Supplementary note: sequential side-chain replacements in a nanobody against a bacterial response regulator

A tryptophan on a helix gives this target site its most distinctive feature, a broad aromatic surface beside a phenylalanine, a valine and a small cluster of acidic residues. The target is a response regulator from a Bacteroidota bacterium, possibly one domain of a longer protein. Response regulators are signalling proteins, typically switched by phosphorylation of an aspartate. The binder is a nanobody, a single antibody domain that reaches its target mainly through three loops, CDR1, CDR2 and CDR3. The structures described here are computed models, and the outcomes likewise come from predicted interface quality, not from measured affinities.

Target sequence: MKHKLVLLVDDDADNNFVNAWILKKEFAEEVEAKQSAQEAIEYLRQRSNLRLELPSVIFLDIRMPIMDGFAFLDEFEKLSSHVKENCKIVMLSSSFDKSDYNRAMDNSHVVKYINKPLTPEALNDIK

Starting nanobody sequence: QVQLVESGGGLVQAGDSLRLSCAASGRTSSILLMGWFRQAPGKERERVASILPSTGSTDYADSVKGRFTISRDNAKRTLYLQMNTLKPEDTAVYYCAAYTLSSKRYWGQGTQVTVSS

A model of the two together, with the target as the first chain:
């Protein structure tokens, strides 16, 4: 059964294009993509304030200019409990980095760490 | 390794059409996405168009929507950019790019397109 809505956060438009297509095919009915962490945080705040459906999963790139994926996690923690209880985070990386992996998986909202680009196999165990 | 070679650039007048080609060789089976970028003098390289070879789905920069068409001949492993209604603002070096399974992007050497008013 597919998720209804997921959020994809990556500053590279081609990453978003590839990954949104894979997600829409394999994982979700709708995919919202944002090219900055700041836009993604504001999107979540607005949907919560307007009582709209929240993305069940957030696919979050680690390396982004200005506000990176870890800074996103810090801002995410400041959001309402409604958002934090309903949105799981999957971290994305262009290459494996054990320090980034450990740091990502220490965050209680992060459920998985995946190398880009997404594959159907990487998505199989995300509920 | 993926190698990309662009061709088809040149000098044209505003309103003209031009078709760019990009021949891909090497480990082309690892390519997830191909595209065209451009860089005008004094500006950053910007994305123009992208295509998913597996489905033919495309995505375009707003500045070229409706005027440019990206396409691919899978048998020839050749990427095309059909550029219609060219404007002086389209003057740039155009680069072919391939995005692979390892999230690595490969670039061609570029082909110059110059649009005179």
């Amino acid at each position: 059964m597919k998720h209804k809505l997921v959020l994809l956060v990556d500053d590279d438009a081609d990453n978003n294009f590839v990954n949104a297509w894979i997600l829409k095919k394999e994982f979700a009915e709708e995919v919202e993509a944002k090219q900055s962490a700041q836009e993604a945080i504001e999107y979540l705040r607005q949907r919560s304030n307007l009582r709209l459906e929240l993305p069940s999963v957030i696919f979050l790139d680690i390396r982004m200019p200005i506000m990176d994926g870890f800074a996103f996690l810090d801002e995410f923690e400041k959001l309402s409990s409604h958002v934090k209880e309903n949105c799981k985070i999957v971290m994305l990386s262009s290459s494996f980095d054990k320090s980034d992996y450990n740091r990502a998986m220490d965050n209680s909202h992060v459920v998985k760490y995946i190398n880009k680009p997404l594959t159907p196999e990487a998505l199989n165990d995300i509920k | 390794q993926v190698q990309l070679v662009e061709s088809g650039g040149g000098l044209v007048q505003a309103g003209d059409s031009l078709r760019l080609s990009c021949a891909a060789s090497g480990r082309t089976s690892s390519i997830l996405l191909m595209g065209w970028f451009r860089q005008a003098p004094g500006k950053e390289r910007e994305r123009v168009a992208s295509i998913l070879p597996s489905t033919g789905s495309t995505d375009y920069a707003d500045s070229v929507k409706g005027r440019f068409t990206i396409s691919r001949d899978n048998a020839k492993r050749t990427l095309y950019l059909q550029m219609n209604t060219l404007k002086p603002e389209d003057t740039a070096v155009y680069y072919c790019a391939a995005y692979t399974l390892s999230s690595k992007r490969y670039w061609g050497q570029g082909t110059q397109v110059t649009v005179s008013s």

Residues are numbered sequentially along each chain. On the target, A13, D14, N15, F17, V18 and W21 lie in helices, while D12 and P117 lie in loops. In the starting model, binder L33 (CDR1) rests against target D14, F17 and V18, and binder L52 (CDR2) covers F17 and W21. Binder S50 (CDR2) hydrogen-bonds to D14 and touches F17. Binder R47, a framework residue, forms a salt bridge with D14, and binder R105 (CDR3) forms salt bridges with D12 and D14. Binder Y99 (CDR3) hydrogen-bonds to N15 and touches V18. Around these, binder L32 meets P117, T55 meets W21, D59 meets F17, and S103 hydrogen-bonds to the backbone of K116. Each trial below is compared with the reference, the best design so far, which at first is the starting nanobody.

Trial 1 makes the replacement L52I in CDR2. In this binder, L52I is predicted to reduce binding, by a plain margin. In the reference, L52 lies against target F17 and W21. The variant's placement is not modelled reliably, so the fate of those contacts is unknown. Isoleucine is as large and as nonpolar as leucine, and the contacts do not explain the loss. The reference remains the starting design.

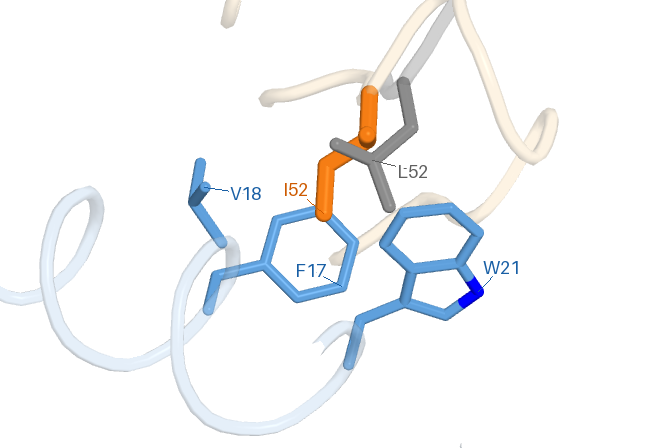
Close-up of L52I, laid onto the earlier design's pose, with the old side chain in gray, the new one in orange and target residues F17, V18 and W21 in blue. These views use one predicted model apiece and draw its polar contacts as dashes; the text counts only contacts that most of the models share.

Trial 2 makes the replacement T100S in CDR3. Within the binder, the T100S change is predicted to decrease affinity for the target by a large margin. T100 has no lasting contact with the target in the reference, and the variant's pose is uncertain. Both side chains are small and carry a hydroxyl, so nothing in the contacts accounts for so large a drop. The reference is unchanged.

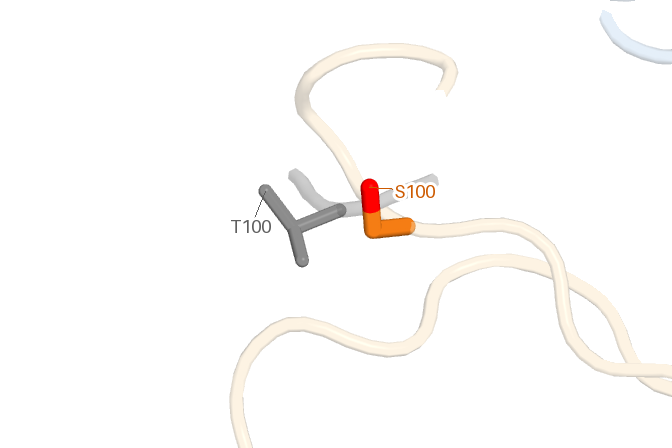
Close-up of T100S, with no target residue close enough to be drawn.

Trial 3 combines two CDR2 replacements, S50H and T55L. For binding to the target, S50H with T55L is predicted to be strongly detrimental. In the reference, S50 hydrogen-bonds to target D14 and touches F17, while T55 touches W21. The model does not settle where H50 and L55 go. Histidine is much bulkier than serine and may fit poorly beside D14 and F17, but the pair cannot be separated. The reference stays as it is.

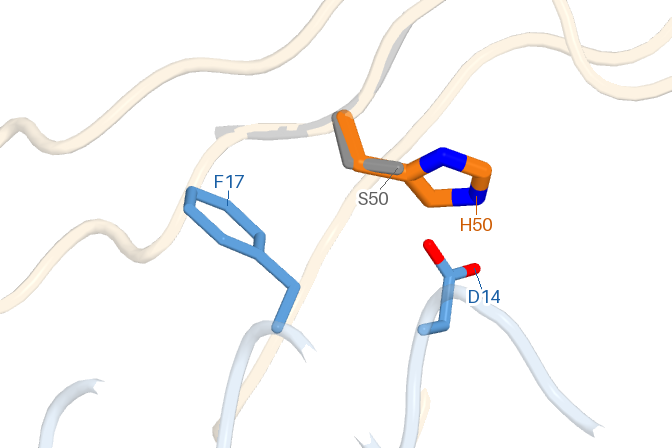
Close-up of S50H, laid onto the earlier design's pose, with target residues D14 and F17.

Trial 4 makes the replacement L52W in CDR2. In this binder, L52W is predicted to reduce binding by a large margin. L52 covers target F17 and W21 in the reference, and no dependable contacts can be assigned to W52. Tryptophan is nonpolar and aromatic, which could in principle suit this surface, so its much greater size is the likelier problem. The reference is still the starting design.

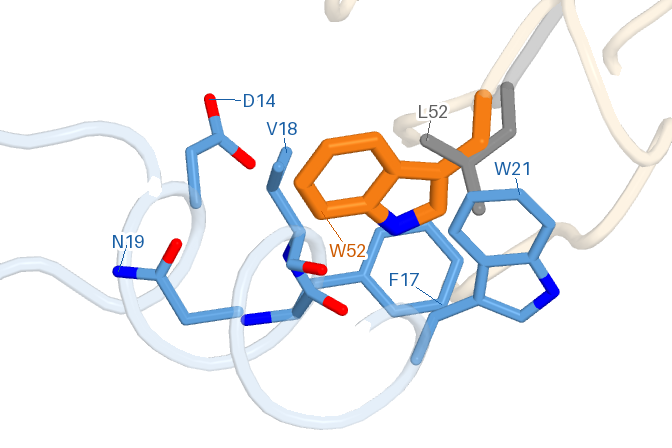
Close-up of L52W, laid onto the earlier design's pose, with target residues D14, F17, V18, N19 and W21.

Trial 5 combines S50K in CDR2 with R105N in CDR3. Within the binder, the S50K and R105N changes together are predicted to decrease affinity for the target by a large margin. S50 hydrogen-bonds to target D14 and touches F17, and R105 forms salt bridges with D12 and D14. The variant's contacts are unresolved. Asparagine has no charge to pair with the two aspartates, which probably contributes, although the added lysine may matter as much. The reference is unchanged.

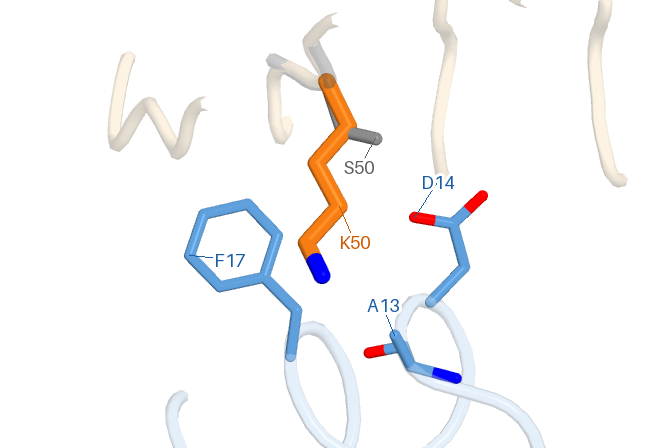
Close-up of S50K, laid onto the earlier design's pose, with target residues A13, D14 and F17.

Trial 6 makes the replacement Y99R in CDR3. For binding to the target, Y99R is predicted to be beneficial, by a plain margin. Y99 hydrogen-bonds to target N15 and touches V18. R99 keeps the hydrogen bond to N15 and gives up the contact with V18, while binder S57 gains a contact with F17. Arginine's positive charge probably suits a site that includes D12 and D14, although no salt bridge from R99 is modelled. The design carrying Y99R becomes the reference.

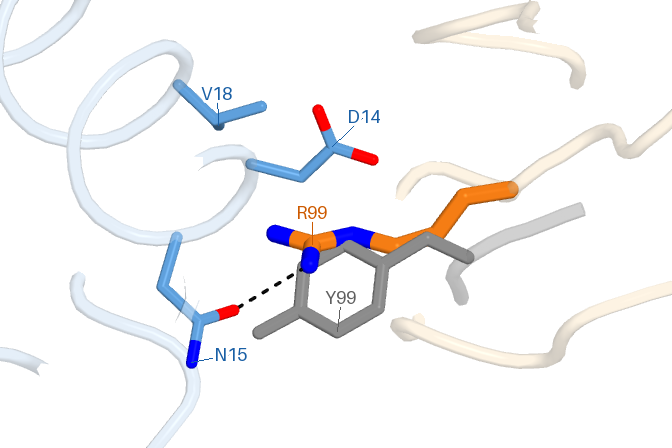
Close-up of Y99R, with target residues D14, N15 and V18.

Trial 7 combines L33G in CDR1 with S50T in CDR2, on the reference carrying R99. In this binder, L33G with S50T is predicted to reduce binding by a large margin. L33 rests against target D14, F17 and V18, and S50 hydrogen-bonds to D14 and touches F17. Neither new residue has a trustworthy placement. Glycine has no side chain to cover F17 and V18, a likely part of the loss, but the share due to S50T is unknown. The reference is kept.

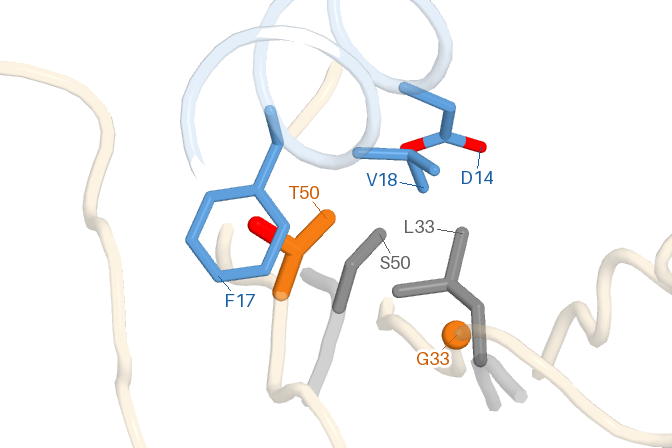
Close-up of S50T and L33G, with target residues D14, F17 and V18.

Trial 8 makes the replacement L52R in CDR2. Within the binder, the L52R change is predicted to decrease affinity for the target by a large margin. L52 lies on target F17 and W21, and the contacts of R52 cannot be read with confidence. A charged side chain is probably costly to bury where a nonpolar one covers two aromatic residues. The reference still carries L52 and R99.

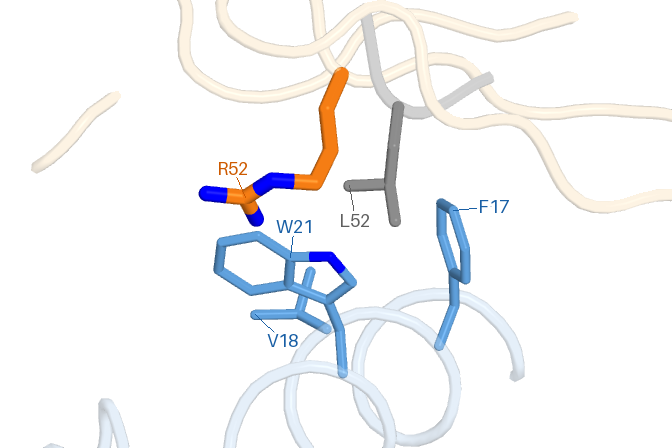
Close-up of L52R, with target residues F17, V18 and W21.

Trial 9 makes the replacement R99L in CDR3. For binding to the target, R99L is predicted to be detrimental, by a plain margin. R99 hydrogen-bonds to target N15 in the reference, and L99 makes no lasting contact with the target. Leucine's side chain is nonpolar and cannot hydrogen-bond, so losing the link to N15 is a reasonable explanation. R99 stays in the reference.

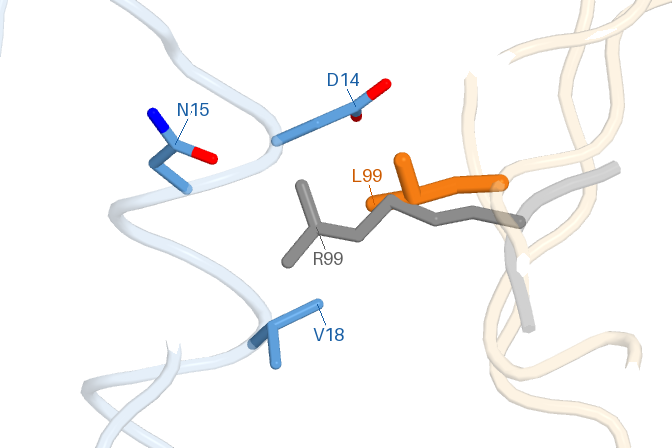
Close-up of R99L, with target residues D14, N15 and V18.

Trial 10 makes the replacement R99H at the same CDR3 position. In this binder, R99H is predicted to reduce binding by a large margin. The reference has R99 hydrogen-bonded to target N15, and the model leaves the position of H99 unclear. Histidine is polar but shorter than arginine and often uncharged, so it may not replace arginine's reach or charge. The reference is unchanged.

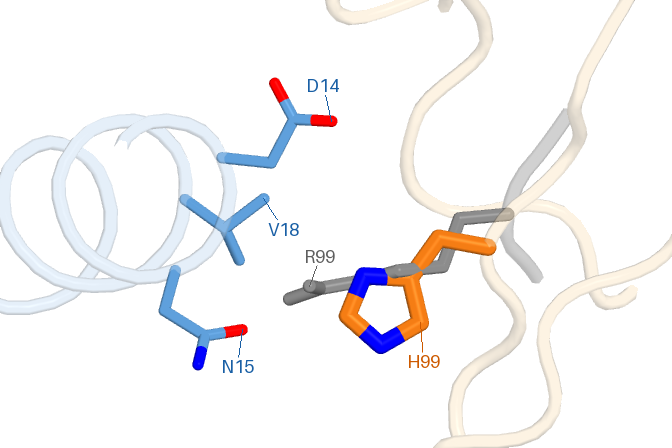
Close-up of R99H, with target residues D14, N15 and V18.

Trial 11 makes the replacement D59F in CDR2. Within the binder, the D59F change is predicted to decrease affinity for the target by a large margin. D59 touches target F17 in the reference, whereas the pose of F59 is not reliable. Phenylalanine might be expected to suit an aromatic neighbour, so the loss may reflect its bulk or the missing negative charge. The reference keeps D59.

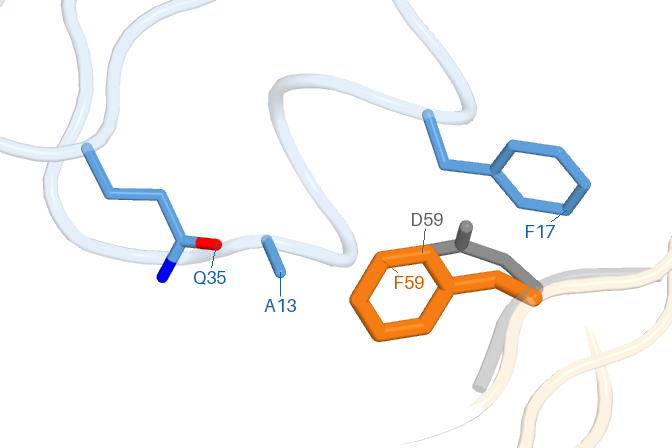
Close-up of D59F, with target residues A13, F17 and Q35.

Trial 12 combines T55D in CDR2 with L101S in CDR3. For binding to the target, T55D with L101S is predicted to be beneficial, by a plain margin. In the reference, T55 only grazes target W21 and L101 only grazes P117. D55 hydrogen-bonds to W21 and lies against it, while S101 has no lasting contact. The new polar link to W21 is a plausible source of the gain, but the two replacements are not tested apart. Both are carried into the new reference, alongside R99.

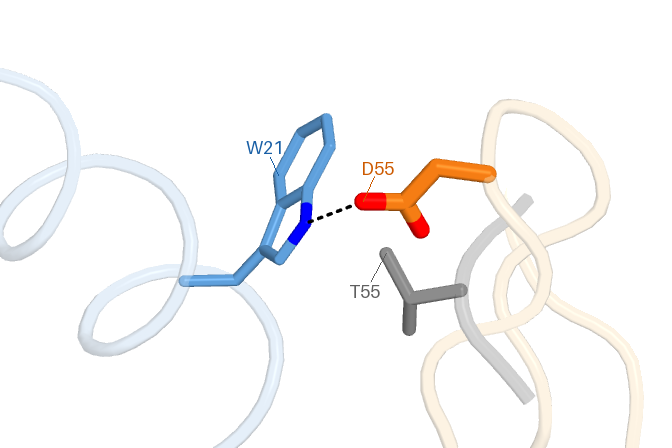
Close-up of T55D, with target residue W21.

Trial 13 combines L33H in CDR1 with L52Y in CDR2. In this binder, L33H with L52Y is predicted to reduce binding by a large margin. L33 rests against target D14, F17 and V18, and L52 covers F17 and W21. The new contacts are not defined with any certainty. Both replacements put more polar side chains on a largely nonpolar surface, a probable disadvantage, though either could dominate. The reference retains both leucines.

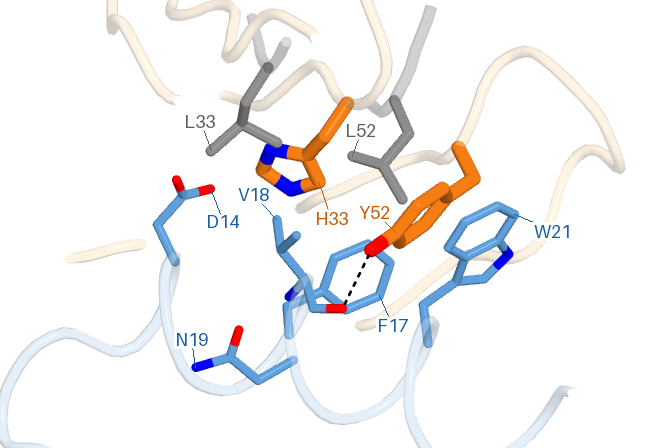
Close-up of L33H and L52Y, with target residues D14, F17, V18, N19 and W21.

Trial 14 makes the replacement L52I again, now on the reference carrying D55, R99 and S101. Within the binder, the L52I change is predicted to increase affinity for the target, by a plain margin. L52 covers target F17 and W21, and I52 covers the same two residues. The nonpolar contact is preserved, but that does not explain the gain, nor why the same replacement is predicted to be unfavourable in the starting design. Its effect appears to depend on the surrounding sequence. I52 joins the reference.

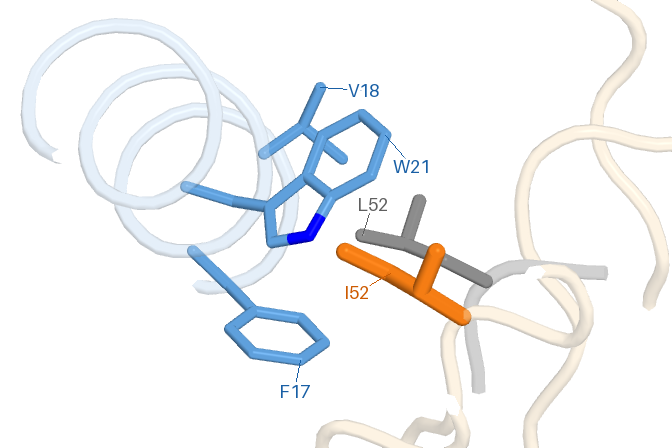
Close-up of L52I in the later reference, with target residues F17, V18 and W21.

Trial 15 combines D55G and S57G, both in CDR2. For binding to the target, D55G with S57G is predicted to be detrimental, by a plain margin. D55 hydrogen-bonds to target W21 and lies against it, and S57 touches F17. G55 has no lasting contact and G57 barely reaches F17, while I52 gains a contact with V18. Glycine has no side chain with which to hold W21 or F17, which probably outweighs that gain. The reference keeps D55 and S57.

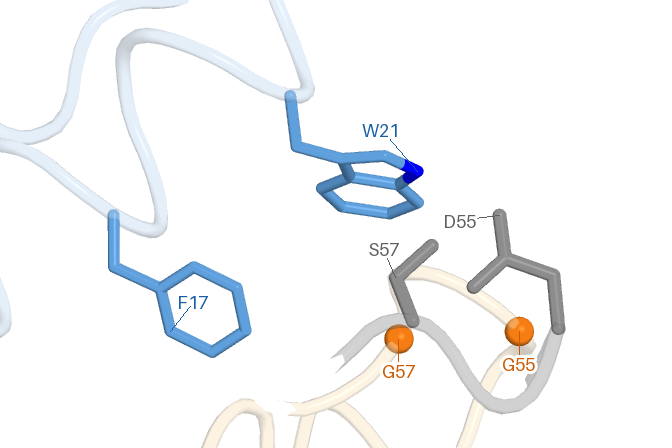
Close-up of S57G and D55G, with target residues F17 and W21.

Trial 16 combines D59Y in CDR2 with S101N in CDR3. In this binder, D59Y with S101N is predicted to reduce binding by a large margin. D59 touches target F17, and Y59 touches both F17 and A13. N101 grazes P117 much as S101 does, and binder R47 gains a contact with D14. The contacts therefore do not explain the loss, though the missing negative charge at position 59 may contribute. The reference is unchanged.

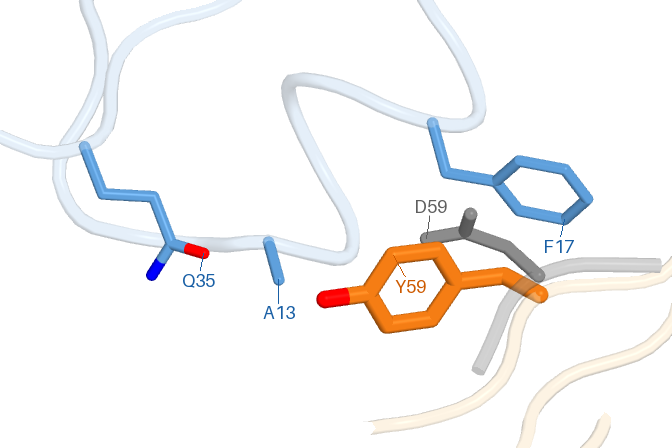
Close-up of D59Y, with target residues A13, F17 and Q35.

The best design overall is therefore the one reached in trial 14, which carries L52I, T55D, Y99R and L101S. It is predicted to be far better than the starting nanobody, with a confidently modelled interface.

Best nanobody sequence: QVQLVESGGGLVQAGDSLRLSCAASGRTSSILLMGWFRQAPGKERERVASIIPSDGSTDYADSVKGRFTISRDNAKRTLYLQMNTLKPEDTAVYYCAARTSSSKRYWGQGTQVTVSS

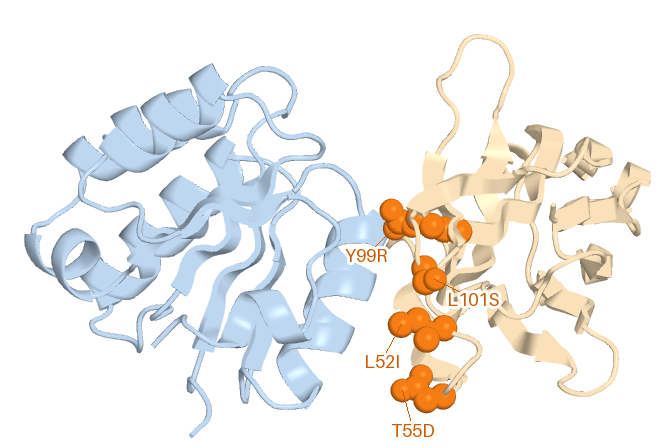
The whole complex, with the target in pale blue, the binder in pale orange and the side chains that differ from the start as orange spheres.

The predictions favor a binder that pairs a compact nonpolar core with well-placed polar and charged groups. At binder position 52, a medium-sized nonpolar side chain suits target F17 and W21. Leucine and isoleucine both serve, with the preference depending on context, whereas tryptophan and arginine are predicted to be poor. Tyrosine also fails there, but only alongside L33H. Leucine at position 33 covers F17 and V18 and is best kept, although glycine and histidine are tried there only with other replacements.

Around target D14, the predictions favor keeping serine at position 50. Histidine, lysine and threonine all accompany large losses, each in a pair. R47 and R105 supply positive charge to the acidic residues. R47 is never replaced, and R105N appears only with S50K, so their individual worth is inferred from the salt bridges.

At position 99, arginine is favored over tyrosine, leucine and histidine. A hydrogen bond to N15 is not the whole account, because tyrosine makes one too. At position 55, aspartate engages W21 and is the favored choice, though its benefit is not separated from that of L101S. Aspartate at position 59 is also best retained, since phenylalanine alone, and tyrosine in a pair, bring large predicted losses. Finally, T100 is best left alone, even though its lack of target contact gives no reason why. What to avoid, then, is excess bulk or charge over F17 and W21, loss of the side chains that reach W21 and N15, and the assumption that more contacts always mean a better predicted binder.